# Editing a nanobody against an FeS-binding protein

The target is an FeS-binding protein from an Omnitrophica bacterium.

Target sequence: MQEIKIELFIPGEFKDEPIICDMIKNFKVSMKIVEASFSTESGWAYLILSGEDDEINRVFDFLRKKGINVEVREK

Starting nanobody, numbered sequentially rather than by an antibody scheme: QVQLQESGGGLVQPGGSLRLSCSASGSTSNIAVMGWYRQALGKQRELVANIFGRDGTRYIDSVKGRFTISRDNAKNMVYLQMNSLKPEDTAVYFCNARVSRGDSNIITDDYWGQGTQVTVSS

Modelled complex:
């Protein structure tokens, strides 16, 4: 079980896709939203993601397959 | 490696305008996010604006409606148009590039310019 801080940069081409919802719904992780900004043109989120290492890696694979950039923030 | 060079800073009266430019060179194909940060004397560096993906932008609340970030991919340039400047905007402004590895979506490296001074005073 680990807790990581991540920054997501979601381009406007994903405006009709439930990216945040799918991250929670399809993986055994919990999420705290520190700050977020979403519009019809782009999305940005600063999140605290908690879960087992394997589940967090699966979330990163999900994001990678969609071409969504993520930055791990240092604690 | 990415090299960043800012220009366009200067002294301006309150209500005035400046346009900052940032030139990116080197290995620019993996730049995921570009942005502007500022640091006032005695303060921590803070985000001003980011530009990412094809058309994604983000601004801090204190500059919304006054500042506009944009880019010219053909020239590898990022701009910050600063209108309705206030004394509170006085700071050194830094260009930032966040870079991912080739086939990865994980940002692994930050690059910074040397900064350009913006001074807003009557």
């Amino acid at each position: 079980m680990q807790e990581i801080k991540i920054e997501l940069f979601i381009p406007g081409e994903f405006k009709d896709e439930p990216i945040i919802c799918d991250m929670i719904k399809n993986f055994k992780v919990s999420m705290k939203i520190v700050e977020a900004s979403f519009s019809t043109e782009s999305g940005w989120a600063y999140l605290i993601l908690s879960g087992e290492d394997d589940e967090i890696n699966r979330v990163f694979d999900f994001l990678r397959k969609k071409g969504i950039n993520v930055e791990v923030r240092e604690k | 490696q990415v090299q960043l060079q800012e220009s366009g800073g200067g002294l301006v009266q309150p209500g005035g305008s400046l346009r900052l430019s940032c030139s990116a060179s080197g290995s620019t194909s993996n730049i995921a996010v570009m942005g502007w940060y500022r640091q006032a004397l005695g303060k921590q560096r803070e985000l001003v604006a980011n530009i990412f993906g094809r058309d994604g932008t983000r601004y801090i609340d204190s500059v919304k409606g006054r500042f506009t970030i944009s880019r010219d991919n053909a020239k590898n340039m990022v701009y910050l148009q600063m209108n309705s400047l206030k004394p509170e905007d006085t700071a050194v402004y830094f260009c930032n590039a966040r870079v991912s590895r080739g086939d990865s979506n994980i940002i692994t490296d930050d690059y910074w310019g040397q900064g350009t001074q913006v001074t807003v005073s009557s």

All structures and binding changes here are computed predictions, not lab measurements.

## Phenylalanine in place of Arg98

The predicted effect on affinity of phenylalanine in place of Arg98 is detrimental. The arginine, in the binder's CDR3 loop, forms salt bridges with the target's Glu7 and Glu71, which an uncharged ring cannot do. That loss is the likely cause, though the variant cannot be placed reliably on the target. The starting design remains the template for further edits.

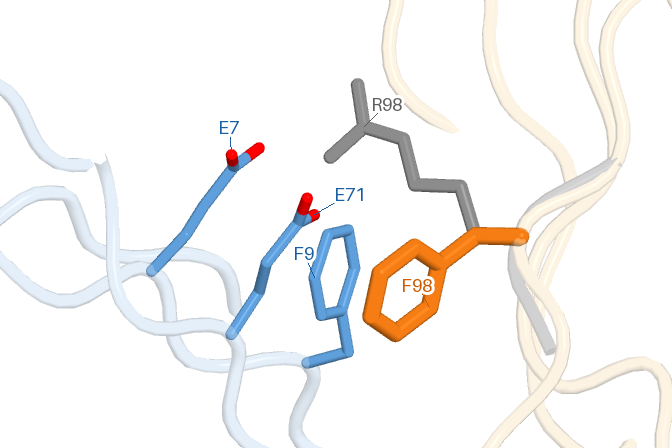
Phenylalanine (orange) in place of Arg98 (gray), overlaid on the template's pose, with the target's Glu7, Phe9 and Glu71 in blue. Dashes in these pictures mark polar contacts in a single prediction; the text counts only contacts that most of the models share.

## Arginine in place of Asp110

Compared with the template, the variant with arginine in place of Asp110 is predicted to bind better. The CDR3 aspartate holds a negative charge near the target's Glu71, whereas arginine forms a salt bridge with it. Turning repulsion into attraction probably explains the gain, and Arg110 joins the template.

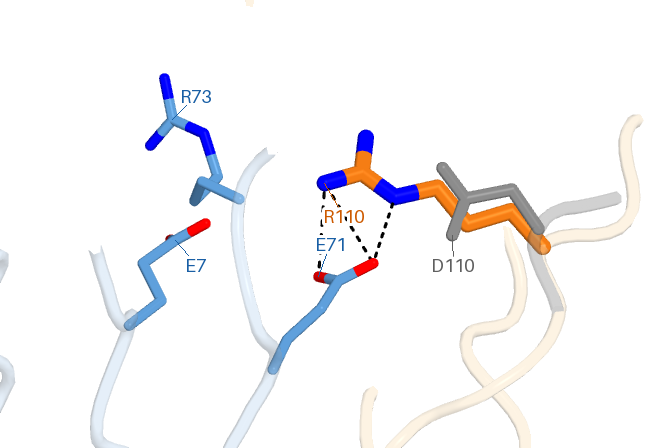
Arginine in place of Asp110, with the target's Glu7, Glu71 and Arg73.

## Histidine in place of Gly56

Histidine in place of Gly56 makes the nanobody a weaker binder in the prediction. This CDR2 glycine only grazes the target's Glu41 and Ser42. Histidine rests against both, reaches Pro11 and Gly12, and hydrogen-bonds to the target backbone at Gly12 and Glu41. The added contacts do not explain the decline, and glycine stays.

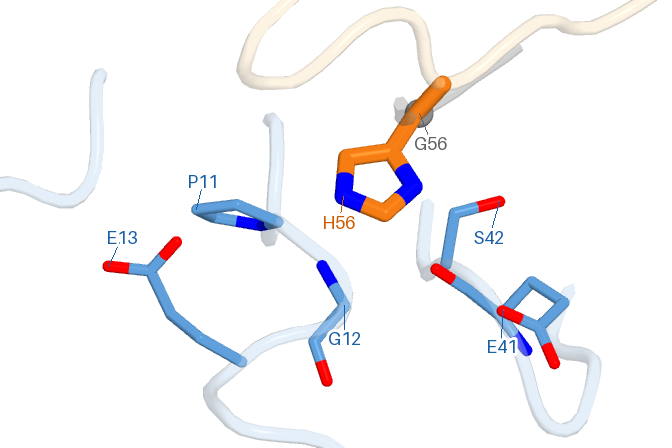
Histidine in place of Gly56, with the target's Pro11, Gly12, Glu41 and Ser42.

## Serine in place of Arg98

The thing to know about serine in place of Arg98 is that it weakens the modelled interaction. Arginine pairs with the target's Glu7 and Glu71 and lies against Phe9, while serine keeps no consistent contact. It seems to lack both the reach and the charge, so the template keeps Arg98.

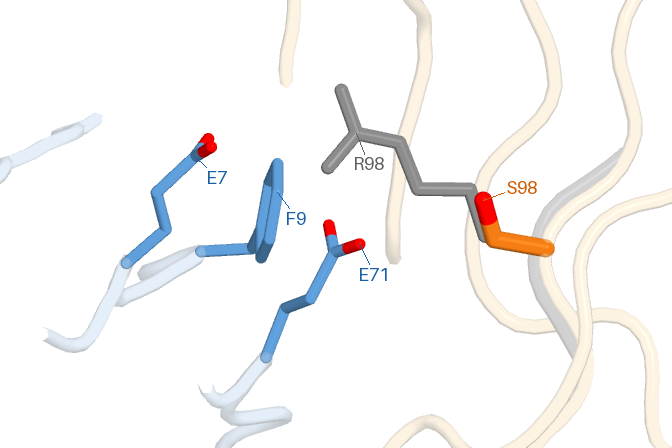
Serine in place of Arg98, with the target's Glu7, Phe9 and Glu71.

## Histidine in place of Asn50

With histidine in place of Asn50, predicted binding rises. The CDR2 asparagine hardly reaches the target's Phe9, but histidine settles against the target's Trp44. Contact between the two rings plausibly outweighs a hydrogen bond lost between the binder's Thr57 backbone and the target's Ser42. His50 is carried forward.

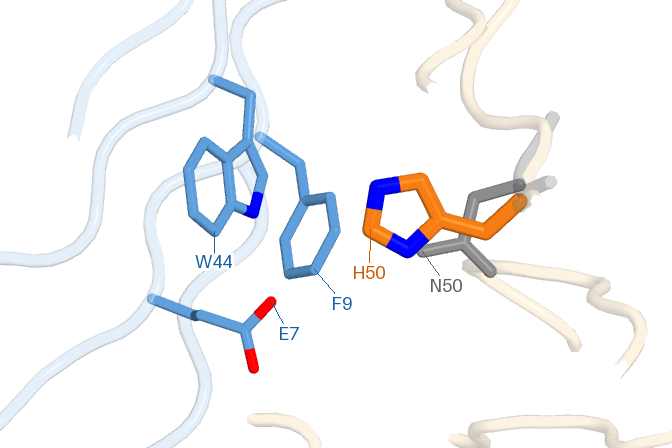
Histidine in place of Asn50, with the target's Glu7, Phe9 and Trp44.

## Glutamate in place of Arg58

The variant with glutamate in place of Arg58 is expected to bind far worse. This CDR2 arginine makes a salt bridge with the target's Glu35 and leans on Trp44. Glutamate keeps the Trp44 contact and hydrogen-bonds to the target's Ser37, but that appears to be poor compensation for the lost charge pair. The edit is dropped.

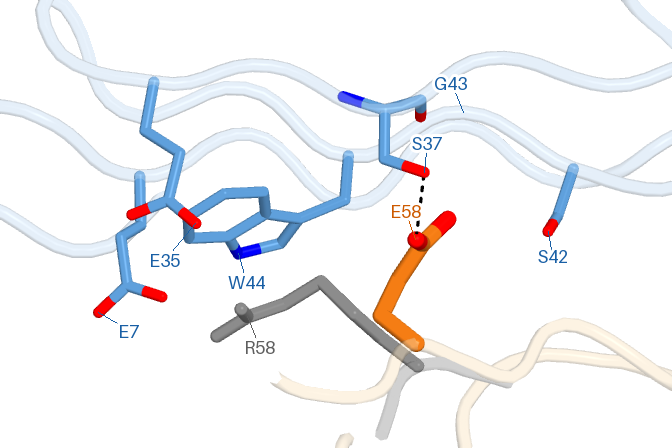
Glutamate in place of Arg58, with the target's Glu35, Ser37 and Trp44.

## Arginine in place of Ile107

The computed effect on affinity of arginine in place of Ile107 is severely detrimental. In CDR3, the isoleucine nestles against the target's Phe9, Val70 and Glu71, and its backbone hydrogen-bonds to that of Val70. The variant has no trustworthy bound arrangement. A long, charged side chain probably fits this partly hydrophobic spot badly, even with a glutamate nearby, and Ile107 stays.

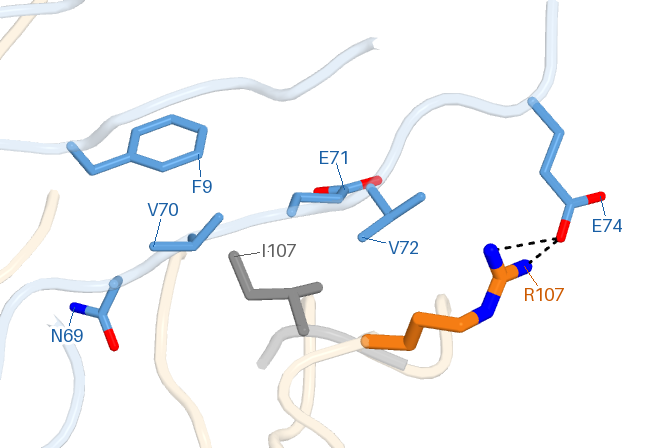
Arginine in place of Ile107, with the target's Phe9, Asn69, Val70 and Glu71.

## Aspartate in place of Gly53 and asparagine in place of Asp55

This variant has aspartate in place of Gly53 and asparagine in place of Asp55, and its predicted binding is better than the template's. Both old CDR2 residues make only glancing contact, Gly53 with the target's Pro11 and Asp55 with its Glu41.

The new Asp53 sits against Pro11 and hydrogen-bonds to the target's Gly12 backbone. Asn55 lies against Glu41 and hydrogen-bonds to it, while its backbone bonds to the target's Ser42. Elsewhere, the binder's Asn105 gains a hydrogen bond to the target's Asn69. A neutral amide should suit a neighboring glutamate better than an acid does, but neither edit can be credited alone. Both enter the template.

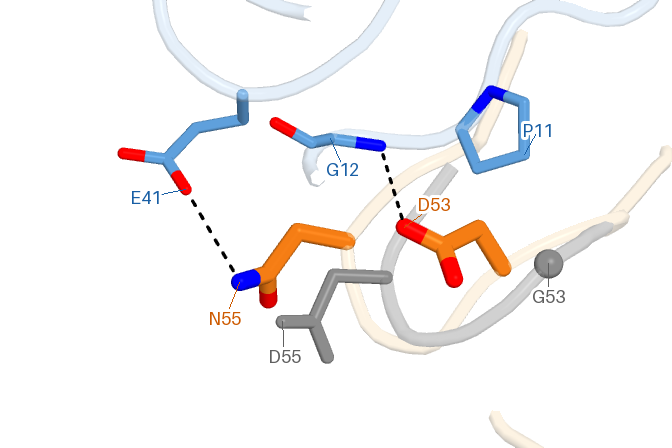
Aspartate in place of Gly53 and asparagine in place of Asp55, with the target's Pro11, Gly12 and Glu41.

## Tyrosine in place of Phe52 and tryptophan in place of Ser104

Together, tyrosine in place of Phe52 and tryptophan in place of Ser104 make the nanobody a much weaker predicted binder. In CDR2, Phe52 contacts the target's Phe9, Ile10 and Ser42. Tyrosine gives up Ile10, adds Gly43 and Trp44, and hydrogen-bonds to Ser42 and the Gly43 backbone.

In CDR3, tryptophan presses on the target's Arg64, which serine only skims, and the binder's Asn105 loses its own contact with Arg64. Either larger side chain might disturb the fit, but their effects cannot be separated. Neither is kept.

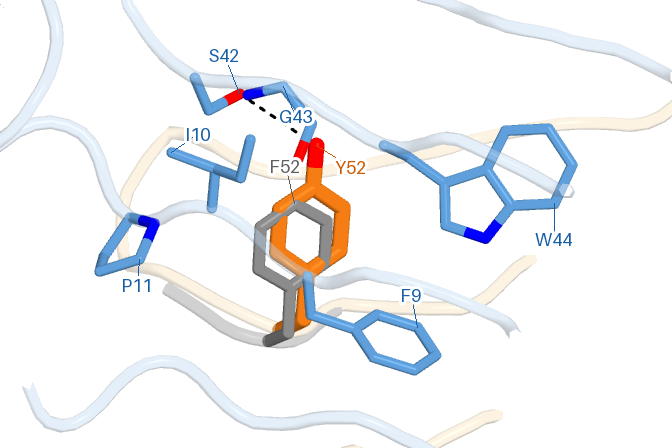
Tyrosine in place of Phe52, with the target's Phe9, Ile10, Ser42, Gly43 and Trp44.

## Tyrosine in place of Arg98 and methionine in place of Arg110

The main point about tyrosine in place of Arg98 with methionine in place of Arg110 is that the pair greatly weakens the modelled interaction. In the template, both arginines form salt bridges with the target's Glu7 and Glu71, despite lying near its positive Arg73. The variant cannot be positioned with any certainty. Losing the attraction presumably costs more than relieving the repulsion saves, and both arginines stay.

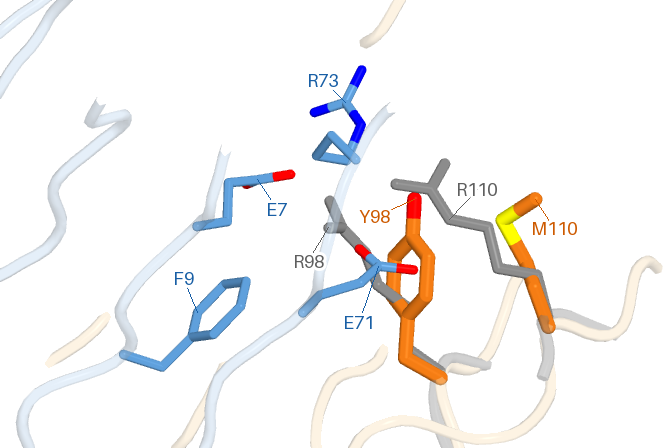
Tyrosine in place of Arg98 and methionine in place of Arg110, overlaid on the template's pose, with the target's Glu7, Glu71 and Arg73.

## Tryptophan in place of Phe52

With tryptophan in place of Phe52, predicted binding holds steady. The larger ring keeps the target's Phe9 and Ser42, adds Gly43 and Trp44, and trades close contact with Ile10 for a hydrogen bond to its backbone. The binder's His50 also gains contact with Phe9. There seems to be room for tryptophan but no net benefit, so the template keeps Phe52.

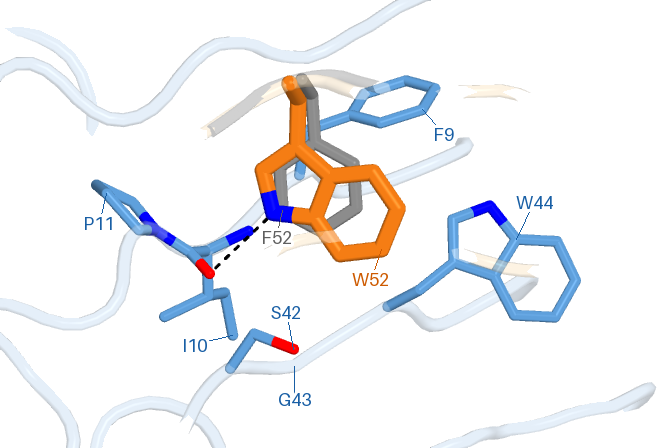
Tryptophan in place of Phe52, with the target's Phe9, Ile10, Ser42, Gly43 and Trp44.

## Glycine in place of Arg98

The variant with glycine in place of Arg98 is predicted to bind far worse. The salt bridges to the target's Glu7 and Glu71 vanish, and glycine offers no lasting contact. The binder's His50 picks up the target's Phe9, but Asn105 no longer rests against the target's Asn69, nor Ile107 against its Val70. This suggests that glycine loosens CDR3 as well as removing a charge. The template is unchanged.

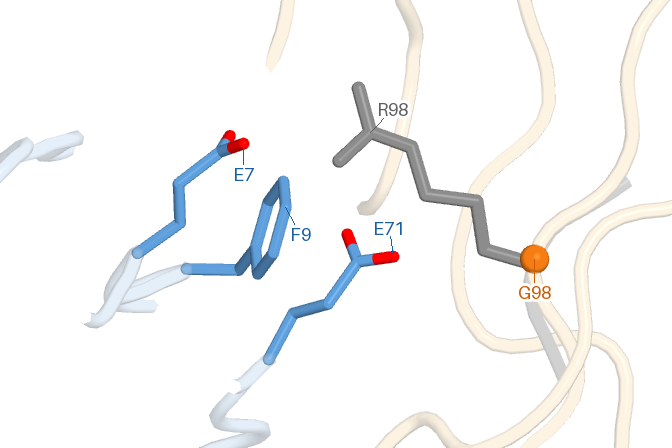
Glycine in place of Arg98, with the target's Glu7, Phe9 and Glu71.

## Aspartate in place of Asn55 and phenylalanine in place of Arg58

For aspartate in place of Asn55 plus phenylalanine in place of Arg58, the expected effect on affinity is strongly detrimental. Asp55 still touches the target's Glu41, but sets like charges side by side and loses the hydrogen bonds to Glu41 and Ser42. Phe58 lies against the target's Ser37 and Trp44 without arginine's salt bridge to Glu35. Both edits plausibly worsen the charge match, in unknown shares, and both are dropped.

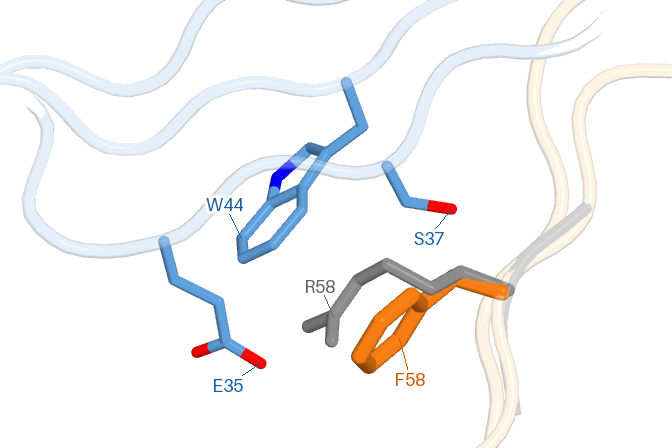
Phenylalanine in place of Arg58, with the target's Glu35, Ser37 and Trp44.

## Leucine in place of Ile107

Set against the template, the variant with leucine in place of Ile107 has worse computed binding. Leucine preserves the contacts with the target's Phe9 and Glu71 and the backbone hydrogen bond with Val70, but its packing shifts from Val70 to Asn69.

Nearby, the binder's Ala32 loses contact with Asn69. The binder's Asn105 loses its hydrogen bond to Asn69 and its contact with the target's Gly67, while gaining a bond to the target's Ile68 backbone. Moving one side-chain branch is apparently enough to unsettle the neighbors, and isoleucine stays.

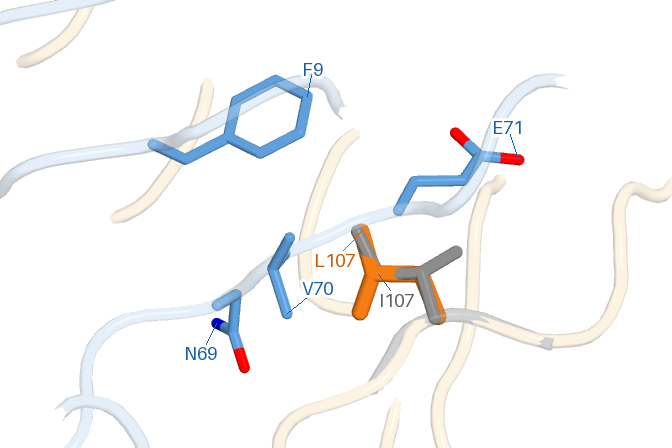
Leucine in place of Ile107, with the target's Phe9, Asn69, Val70 and Glu71.

## Threonine in place of Ser104

Threonine in place of Ser104 makes the nanobody neither a stronger nor a weaker binder in the prediction. Both small, polar residues merely brush the target's Arg64, so the extra methyl group seems to have little to do. The template retains serine.

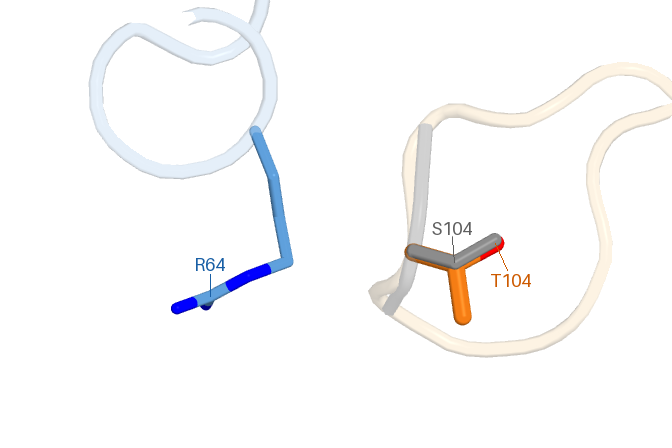
Threonine in place of Ser104, with the target's Arg64.

## Glutamine in place of Arg98

What matters about glutamine in place of Arg98 is that it sharply weakens the predicted interaction. Glutamine is fairly long and can donate hydrogen bonds, but it cannot replace arginine's salt bridges to the target's Glu7 and Glu71. No dependable complex emerges to inspect, so the missing charge is an inferred cause. Arg98 stays.

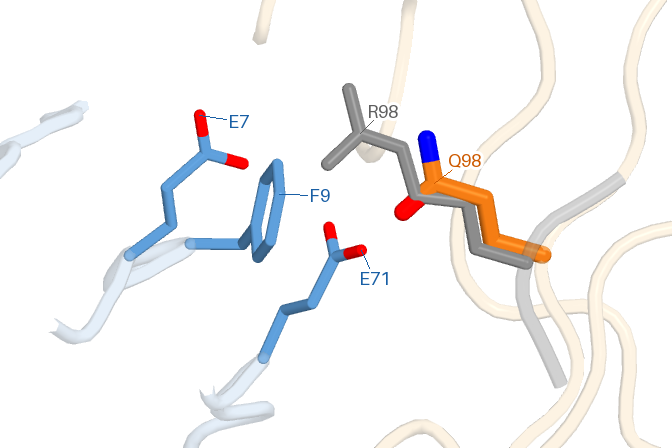
Glutamine in place of Arg98, with the target's Glu7, Phe9 and Glu71.

## Histidine in place of Ile107

With histidine in place of Ile107, modelled binding drops steeply, and the variant's position on the target is uncertain. A flat, polar ring is probably a poor substitute for the branched hydrocarbon that fits against the target's Phe9, Val70 and Glu71. The edit is not kept.

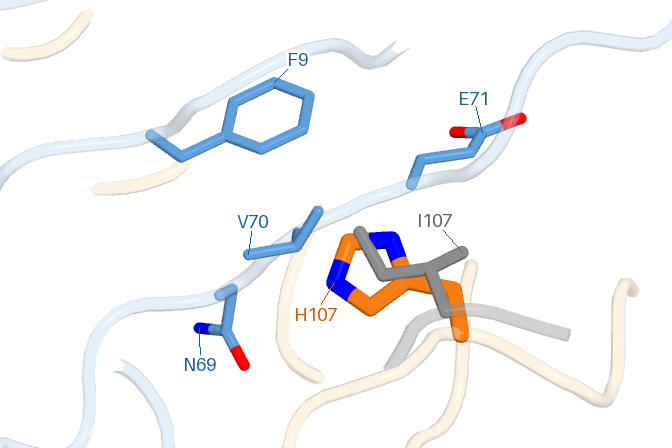
Histidine in place of Ile107, with the target's Phe9, Asn69, Val70 and Glu71.

## The design with His50, Asp53, Asn55 and Arg110

The best design overall carries histidine in place of Asn50, aspartate in place of Gly53, asparagine in place of Asp55 and arginine in place of Asp110. It is predicted to bind far better than the starting nanobody, and its interface is modelled with confidence.

Final sequence: QVQLQESGGGLVQPGGSLRLSCSASGSTSNIAVMGWYRQALGKQRELVAHIFDRNGTRYIDSVKGRFTISRDNAKNMVYLQMNSLKPEDTAVYFCNARVSRGDSNIITDRYWGQGTQVTVSS

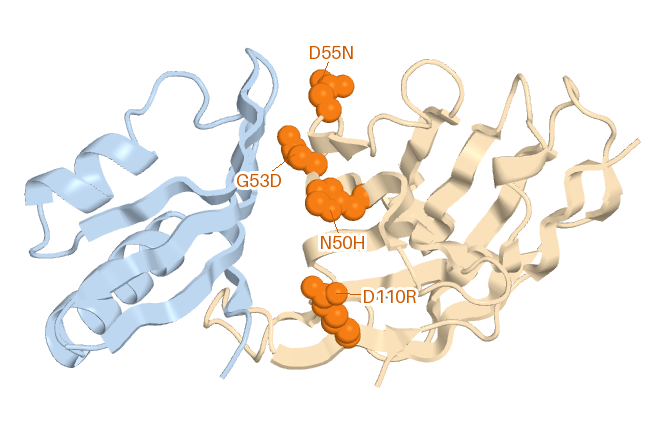
The whole final complex, with the target in pale blue, the binder in pale orange and the side chains that differ from the start as orange spheres.

## What this target wants from a binder

The predictions favor positive charge opposite the glutamates on the target's strands: binder arginines at 98 and 110 for Glu7 and Glu71, and at 58 for Glu35. Every variant that gives up Arg98 or Arg58 is predicted to bind worse.

Around the target's Phe9 and Trp44, they favor closely fitting shapes: isoleucine at binder position 107, histidine at 50, and phenylalanine at 52, where tryptophan does about as well. The binder's Val33 also meets Phe9, while Asn105 and Ile107 anchor CDR3 through backbone hydrogen bonds to the target's Val70. Beside the target's loops at Gly12 and Glu41, the favored binder residues are the hydrogen-bonding Asp53 and Asn55, whose benefit is seen only as a pair.

The predictions argue against acids at binder positions 58 and 110, uncharged residues at 98, histidine in place of Gly56, and the combination of Tyr52 with Trp104. At 107 they disfavor polar or charged side chains, and even leucine. Extra contacts alone do not guarantee better predicted binding, so the safer edits are those that preserve the salt bridges and the fit of CDR3.